# Nanobody swaps against a DsrE family protein

The starting design was a nanobody (VHH) of 112 residues that had no dependable predicted position on its target, a DsrE family protein from Candidatus Sysuiplasma superficiale. Nothing was tested at the bench, so every structure and every change in binding below is a computed prediction.

Target sequence: MMCLADVEGKKLLIVMTTGPEDPEKTYAPFYTAALSAAMEVDTSMYFLMHAPKLLKNGSAEQVKLKKGGTLKQFINMALEGGVKFYACEESLRSLCEIDPADVIEGVKIVGSSTLADLALEADSVLSF

Starting design: EVQLVESGGGLVQAGGSLRLSCVASGISYYYRAQAWYRQPPGNERDWVATILARYIAEADSVKGRFTVSRDNAKNTLYLQMNSLEPEDTATYYCWDFGNNIWGQGTLVTVSS

Residues are numbered sequentially along each chain, not by an antibody scheme.

## 1. Tyrosine 30 to leucine

The first mutant changed binder tyrosine 30 to leucine in CDR1, where no starting contacts could be assigned. The swap was predicted to be harmless but no help, and was not kept. The nanobody's placement stayed uncertain.

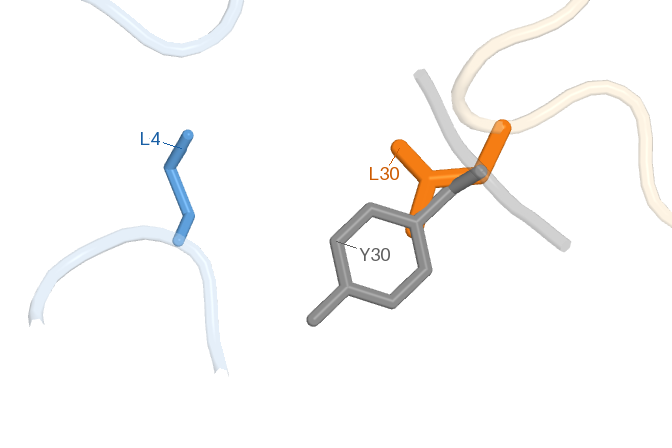
Tyrosine 30 to leucine near target Leu4, with the old side chain gray, the new one orange and the target blue. Dashes in these pictures mark polar contacts in a single prediction; the discussion ignores those that don't recur across predictions.

## 2. Alanine 33 to phenylalanine, leucine 52 to lysine

Binder alanine 33 went to phenylalanine in CDR1 and leucine 52 to lysine in CDR2, neither having known partners. By the score, the mutant was inferior to the start. No reliable complex emerged to show whether the added bulk or the charge was responsible.

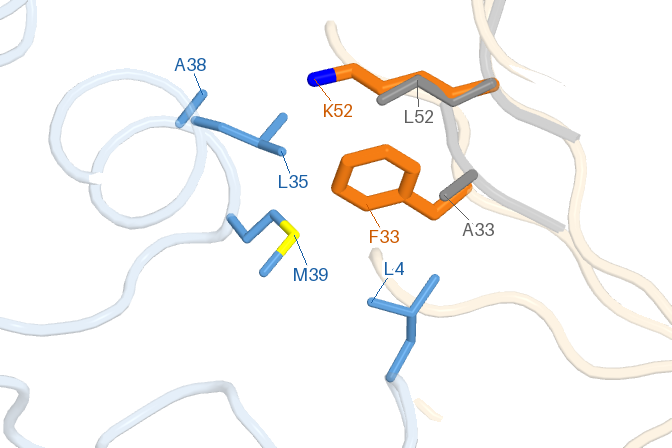
Alanine 33 to phenylalanine and leucine 52 to lysine near target Leu4, Leu35, Ala38 and Met39, with the old binder laid onto the new pose.

## 3. Glycine 98 to valine

This mutant took binder glycine 98, in the still unplaced CDR3, to valine. It scored level with the start and was set aside. Val98 only grazed target Tyr31, perhaps too lightly to matter.

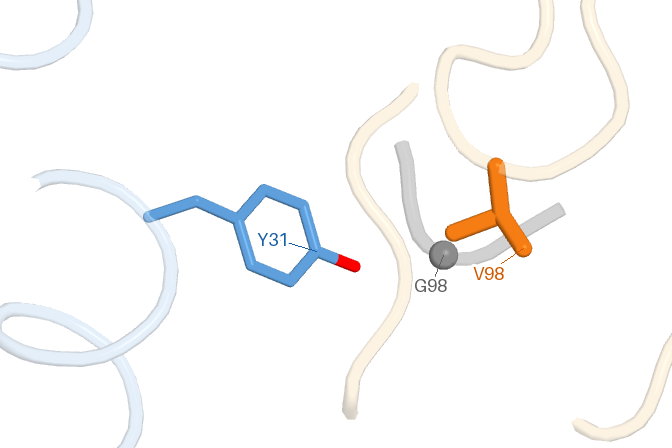
Glycine 98 to valine beside target Tyr31.

## 4. Alanine 33 to valine

In CDR1, binder alanine 33, with no established contacts, was changed to valine. The predicted effect was neutral, and alanine stayed. Val33 rested against target Tyr31, a reasonable nonpolar pairing that brought no evident advantage.

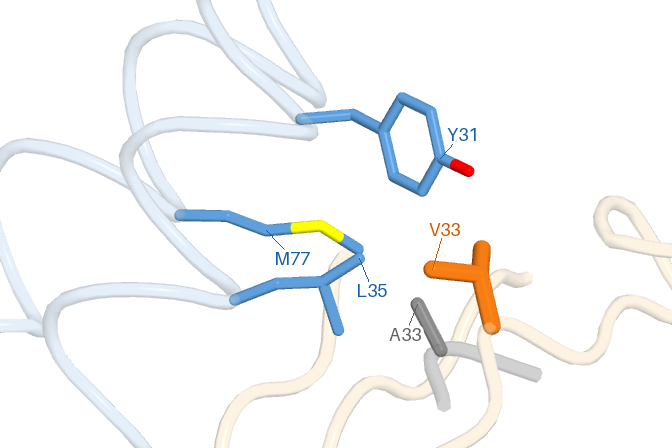
Alanine 33 to valine with target Tyr31, Leu35 and Met77.

## 5. Leucine 52 to threonine

Binder leucine 52, its partners still undefined, went to the smaller, more polar threonine. This CDR2 swap was predicted to be harmful. The mutant could not be placed reliably, so a need for leucine's nonpolar bulk was only a guess.

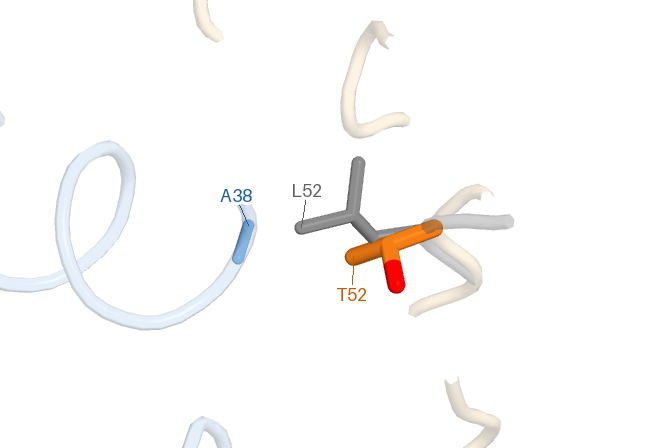
Leucine 52 to threonine near target Ala38, with the old binder laid onto the new pose.

## 6. Tyrosine 31 to tryptophan

Changing binder tyrosine 31 to tryptophan enlarged a CDR1 ring whose contacts were unknown. The mutant was neither superior nor inferior by the score, leaving the start as the running best. The binding geometry remained unresolved.

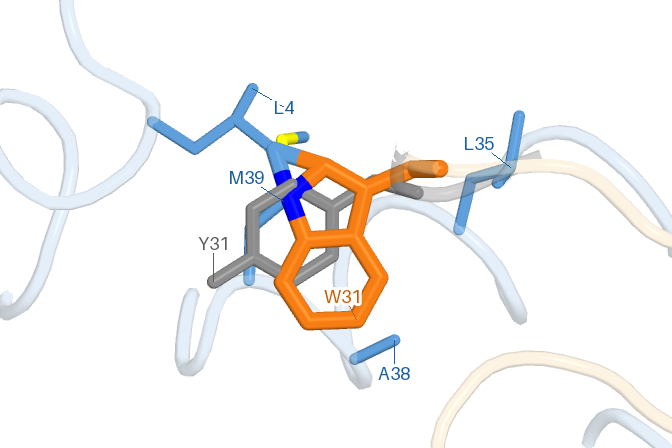
Binder tyrosine 31 to tryptophan with target Leu4, Leu35, Ala38 and Met39.

## 7. Leucine 52 to phenylalanine, arginine 54 to glycine

Two binder CDR2 residues without assigned contacts changed together, leucine 52 to phenylalanine and arginine 54 to glycine. The pair was predicted to be harmful and was dropped. With no trustworthy pose, the new ring could not be judged apart from the lost charge and looser backbone.

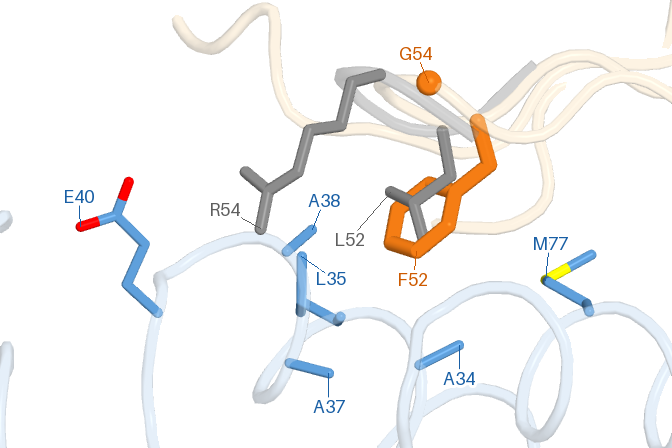
Leucine 52 to phenylalanine and arginine 54 to glycine with target Ala34, Leu35, Ala37, Ala38, Glu40 and Met77.

## 8. Tyrosine 55 to isoleucine

Binder tyrosine 55, also in CDR2 and without defined partners, was swapped to isoleucine. The mutant was superior by the score and became the running best. The nanobody now had a definite pose, with Ile55 against target Ala34, Ala38, Met77, Glu80 and Gly81. Alanine and glycine leave room for close approach to these helices, and a compact branched side chain probably fitted there better than a long ring with a polar tip.

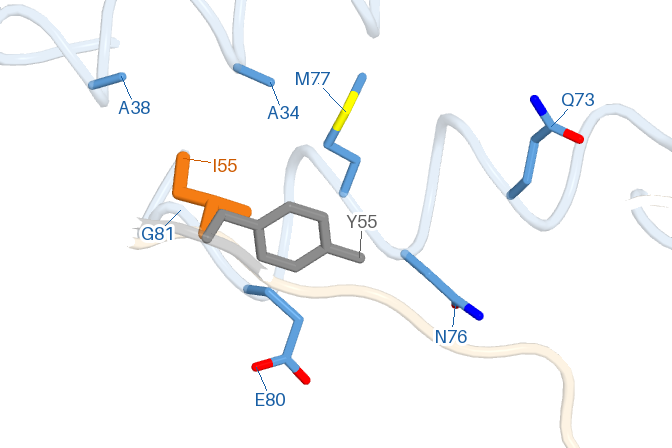
Tyrosine 55 to isoleucine with target Ala34, Ala38, Met77, Glu80 and Gly81.

## 9. Isoleucine 55 to phenylalanine

Binder isoleucine 55, seated on that helical patch, was changed to phenylalanine. The swap was predicted to be harmful, so isoleucine stayed. Phe55 kept the same neighbours except target Ala38.

Elsewhere, binder Arg54 lost its salt bridge to target Glu40, and binder Ala57 left target Met77. Binder Tyr37 moved its hydrogen bond from target Gln73 to the Lys67 backbone, while binder Trp47 met target Gly69 and binder Thr50 hydrogen-bonded to target Gln73. The ring seemed to shift the interface, consistent with both aromatics faring worse than isoleucine.

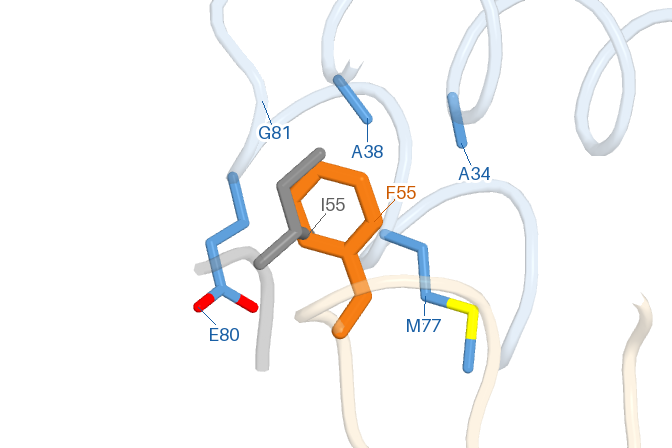
Isoleucine 55 to phenylalanine with target Ala34, Ala38, Met77, Glu80 and Gly81.

## 10. Leucine 52 to arginine

In the running best, binder leucine 52 lay among target Ala34, Leu35, Ala38 and Met77. Changing it to arginine was predicted to be very harmful. The defined pose disappeared, plausibly because this nonpolar patch offered nothing to compensate a buried charge.

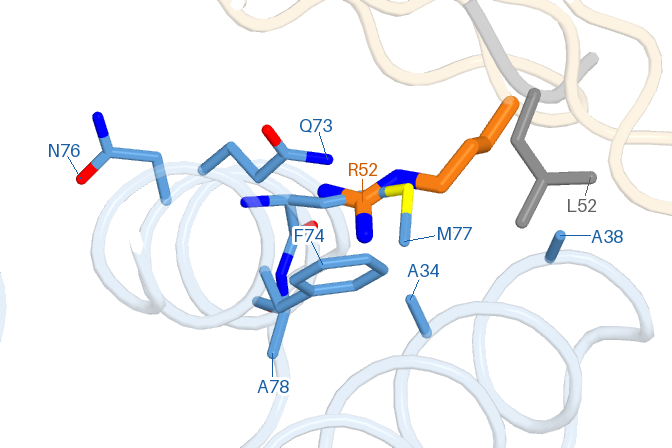
Leucine 52 to arginine near target Ala34, Ala38, Phe74 and Met77, with the mutant laid onto the earlier pose.

## 11. Leucine 52 to phenylalanine, alanine 57 to phenylalanine

This mutant changed binder leucine 52 to phenylalanine on the same patch, and alanine 57 to phenylalanine where CDR2 touched target Asn76 and Met77. It was far inferior by the score and no longer docked convincingly. Crowding was a likely cause, though neither ring was tested alone.

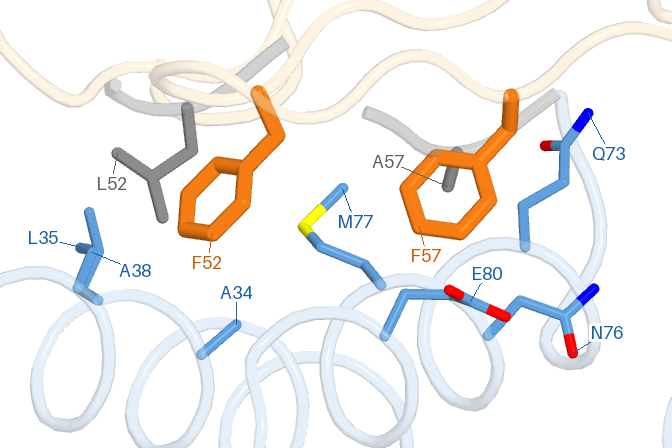
Leucine 52 and alanine 57, each to phenylalanine, with target Ala34, Leu35, Ala38, Asn76 and Met77.

## 12. Leucine 52 to glycine

Swapping binder leucine 52 to glycine removed the side chain that met target Ala34, Leu35, Ala38 and Met77. The predicted harm was large, and the placement became uncertain. Since threonine had also fared poorly, the patch probably needed filling with hydrocarbon, and glycine may have loosened the loop as well.

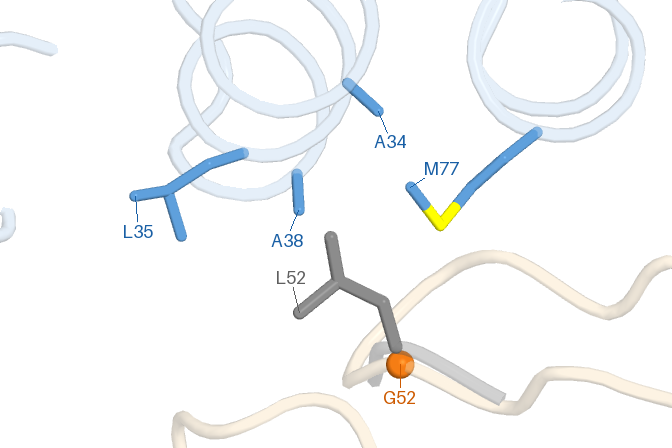
Leucine 52 to glycine near target Ala34, Leu35, Ala38 and Met77, with the mutant laid onto the earlier pose.

## 13. Tyrosine 29 to serine

Binder tyrosine 29, a CDR1 residue with no lasting hold on the target, went to serine. The swap was predicted to be harmless, and the running best stood. Serine found no consistent partner either, suggesting that this position contributed little to the interface.

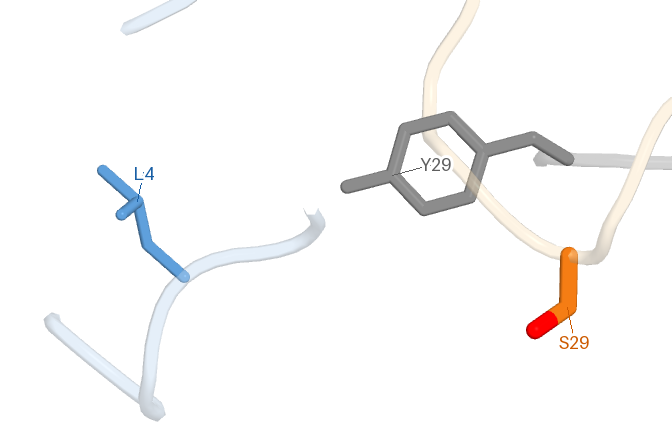
Tyrosine 29 to serine with target Leu4.

## 14. Leucine 52 to alanine, phenylalanine 97 to methionine

Binder leucine 52, on its nonpolar patch, went to alanine, and phenylalanine 97, which pressed on target Tyr31 and Phe74 from CDR3, went to methionine. By the score this mutant was far inferior, and no credible pose remained. Shortening residue 52 could have been enough, given the glycine result, but losing the CDR3 ring may have contributed.

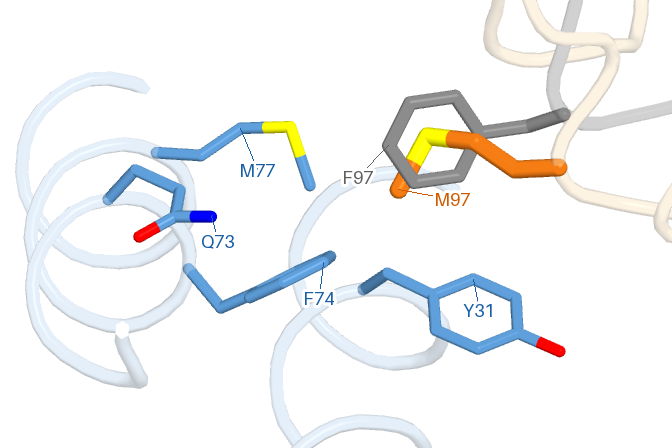
Phenylalanine 97 to methionine with target Tyr31, Gln73, Phe74 and Met77.

## 15. Phenylalanine 97 to tyrosine, glycine 98 to glutamate

In CDR3, binder phenylalanine 97 was changed to tyrosine and glycine 98 to glutamate. The ring had touched target Tyr31 and Phe74, while the glycine had no regular partner. Together the swaps were predicted to be helpful, and both joined Ile55 in the running best.

Tyr97 kept those aromatic neighbours and added target Tyr27, and Glu98 formed a hydrogen bond with target Tyr31. Tyrosines offer both a ring for packing and a hydroxyl for bonding, which may explain why this pair suited the site. Neither swap could be credited separately.

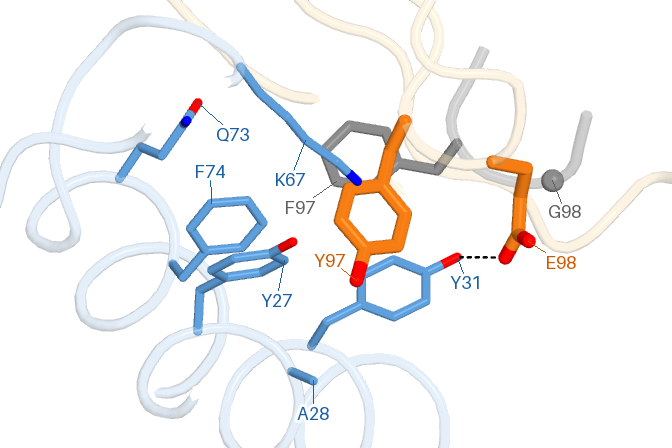
Phenylalanine 97 to tyrosine and glycine 98 to glutamate with target Tyr27, Tyr31, Lys67 and Phe74.

## 16. Tyrosine 30 to aspartate, leucine 52 to histidine

Binder tyrosine 30, without a persistent contact, went to aspartate, and leucine 52, now against target Ala34, Leu35 and Met77, went to histidine. The combination was predicted to be very harmful and left the nanobody without a settled position. A polar ring on the nonpolar patch was the likelier cause, although the aspartate could not be excluded.

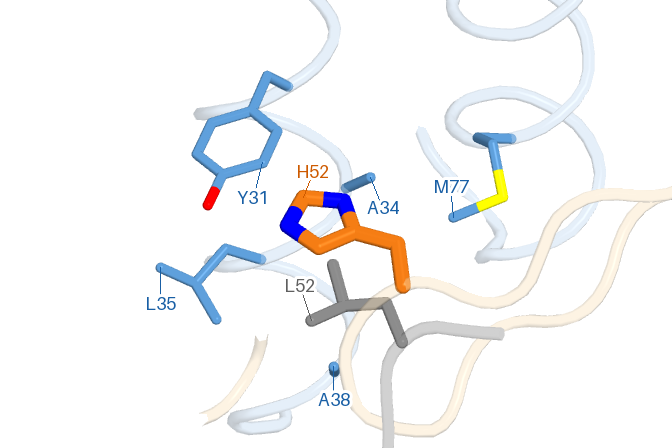
Leucine 52 to histidine with target Tyr31, Ala34, Leu35, Ala38 and Met77.

## 17. Alanine 57 to valine

Binder alanine 57, touching target Asn76 and Met77, was swapped to valine. This mutant was far superior by the score and took over as the running best.

Val57 had the same partners, but may have filled the space beside them more snugly. Elsewhere, binder Tyr37 and Trp102 gained packing against target Lys67, and binder Glu98 against target Tyr31, while binder Tyr37 lost its hydrogen bond to target Gln73. A small resettling of the nanobody seemed plausible, though the contacts did not fully explain so large a gain.

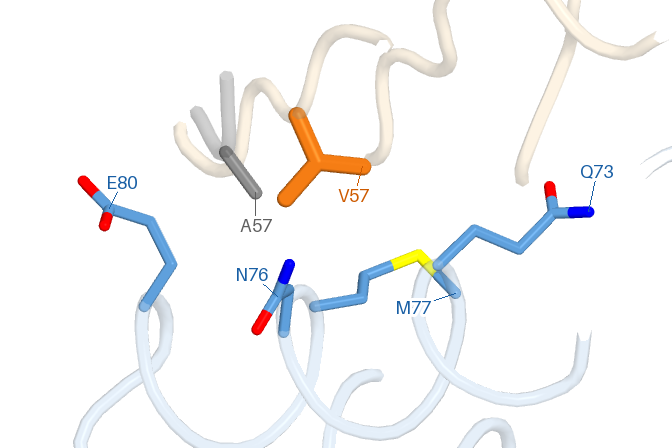
Alanine 57 to valine with target Gln73, Asn76, Met77 and Glu80.

## 18. Arginine 54 to leucine, valine 57 to leucine

This mutant changed binder arginine 54 to leucine and valine 57 to leucine. The arginine had made a salt bridge with target Glu40 and hydrogen bonds to the backbone of target Ala37 and Gly81, while the valine lay on target Asn76 and Met77. The swaps were predicted to be strongly harmful, and the pose became unreliable. Leucine could not replace those polar bonds and may also have been too long at 57, but the two effects were not separated.

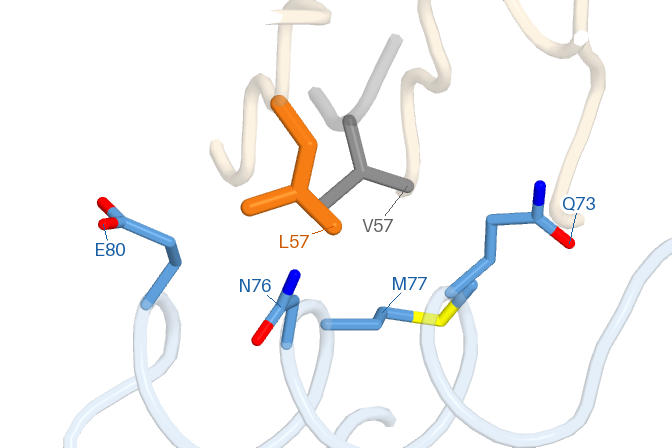
Valine 57 to leucine with target Gln73, Asn76, Met77 and Glu80.

## 19. Tyrosine 31 to leucine

Binder tyrosine 31, which leaned on target Leu35, Ala38 and Met39, went to leucine. The swap was predicted to be harmless, without benefit, and was not adopted. Leu31 touched target Leu4, Leu35 and Met39, and binder Tyr30 also reached Leu4, but the backbone hydrogen bond between binder Ala33 and target Tyr31 was lost. These changes may have cancelled out.

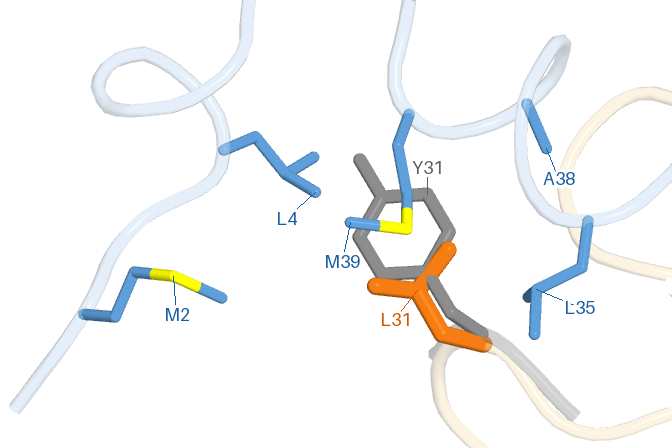
Binder tyrosine 31 to leucine with target Met2, Leu4, Leu35, Ala38 and Met39.

## The final design

The best design overall was mutant 17, which carried tyrosine 55 to isoleucine, alanine 57 to valine, phenylalanine 97 to tyrosine and glycine 98 to glutamate. It was far superior to the start by the score, and its interface was predicted with confidence.

Final design: EVQLVESGGGLVQAGGSLRLSCVASGISYYYRAQAWYRQPPGNERDWVATILARIIVEADSVKGRFTVSRDNAKNTLYLQMNSLEPEDTATYYCWDYENNIWGQGTLVTVSS

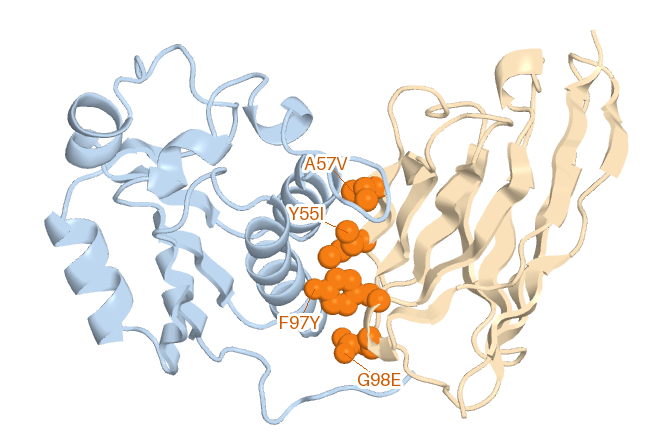
The whole final complex, with the target pale blue, the binder pale orange and the side chains that differ from the start as orange spheres.

## What this target wants from a binder

The predictions favored closely fitted aliphatic side chains in CDR2, facing the helical surface around target Ala34, Leu35 and Met77. Binder Leu52, Ile55 and Val57 all converged on that methionine. Isoleucine outdid both aromatics at 55, and valine outdid alanine at 57. Beside this core, binder Arg54 supplied a positive charge for target Glu40 and hydrogen bonds to the target backbone, though it was never changed alone.

In CDR3, the predictions favored Tyr97 and Glu98 as a pair against the aromatic patch of target Tyr27, Tyr31 and Phe74. Binder Trp95 and framework residues Tyr37, Arg45, Asp46, Trp47 and Trp102 met the target's Lys67 to Gly69 loop and nearby Gln73, but their preferences went untested. CDR1 was more tolerant, with single swaps at 29, 30, 31 and 33 making little predicted difference.

Above all, the predictions argued against replacing binder Leu52, since every mutant that did so was inferior, whether the replacement was smaller, aromatic, polar or charged. They also disfavored a ring at 55 and, on the weaker evidence of paired swaps, removing Arg54 or going larger than valine at 57.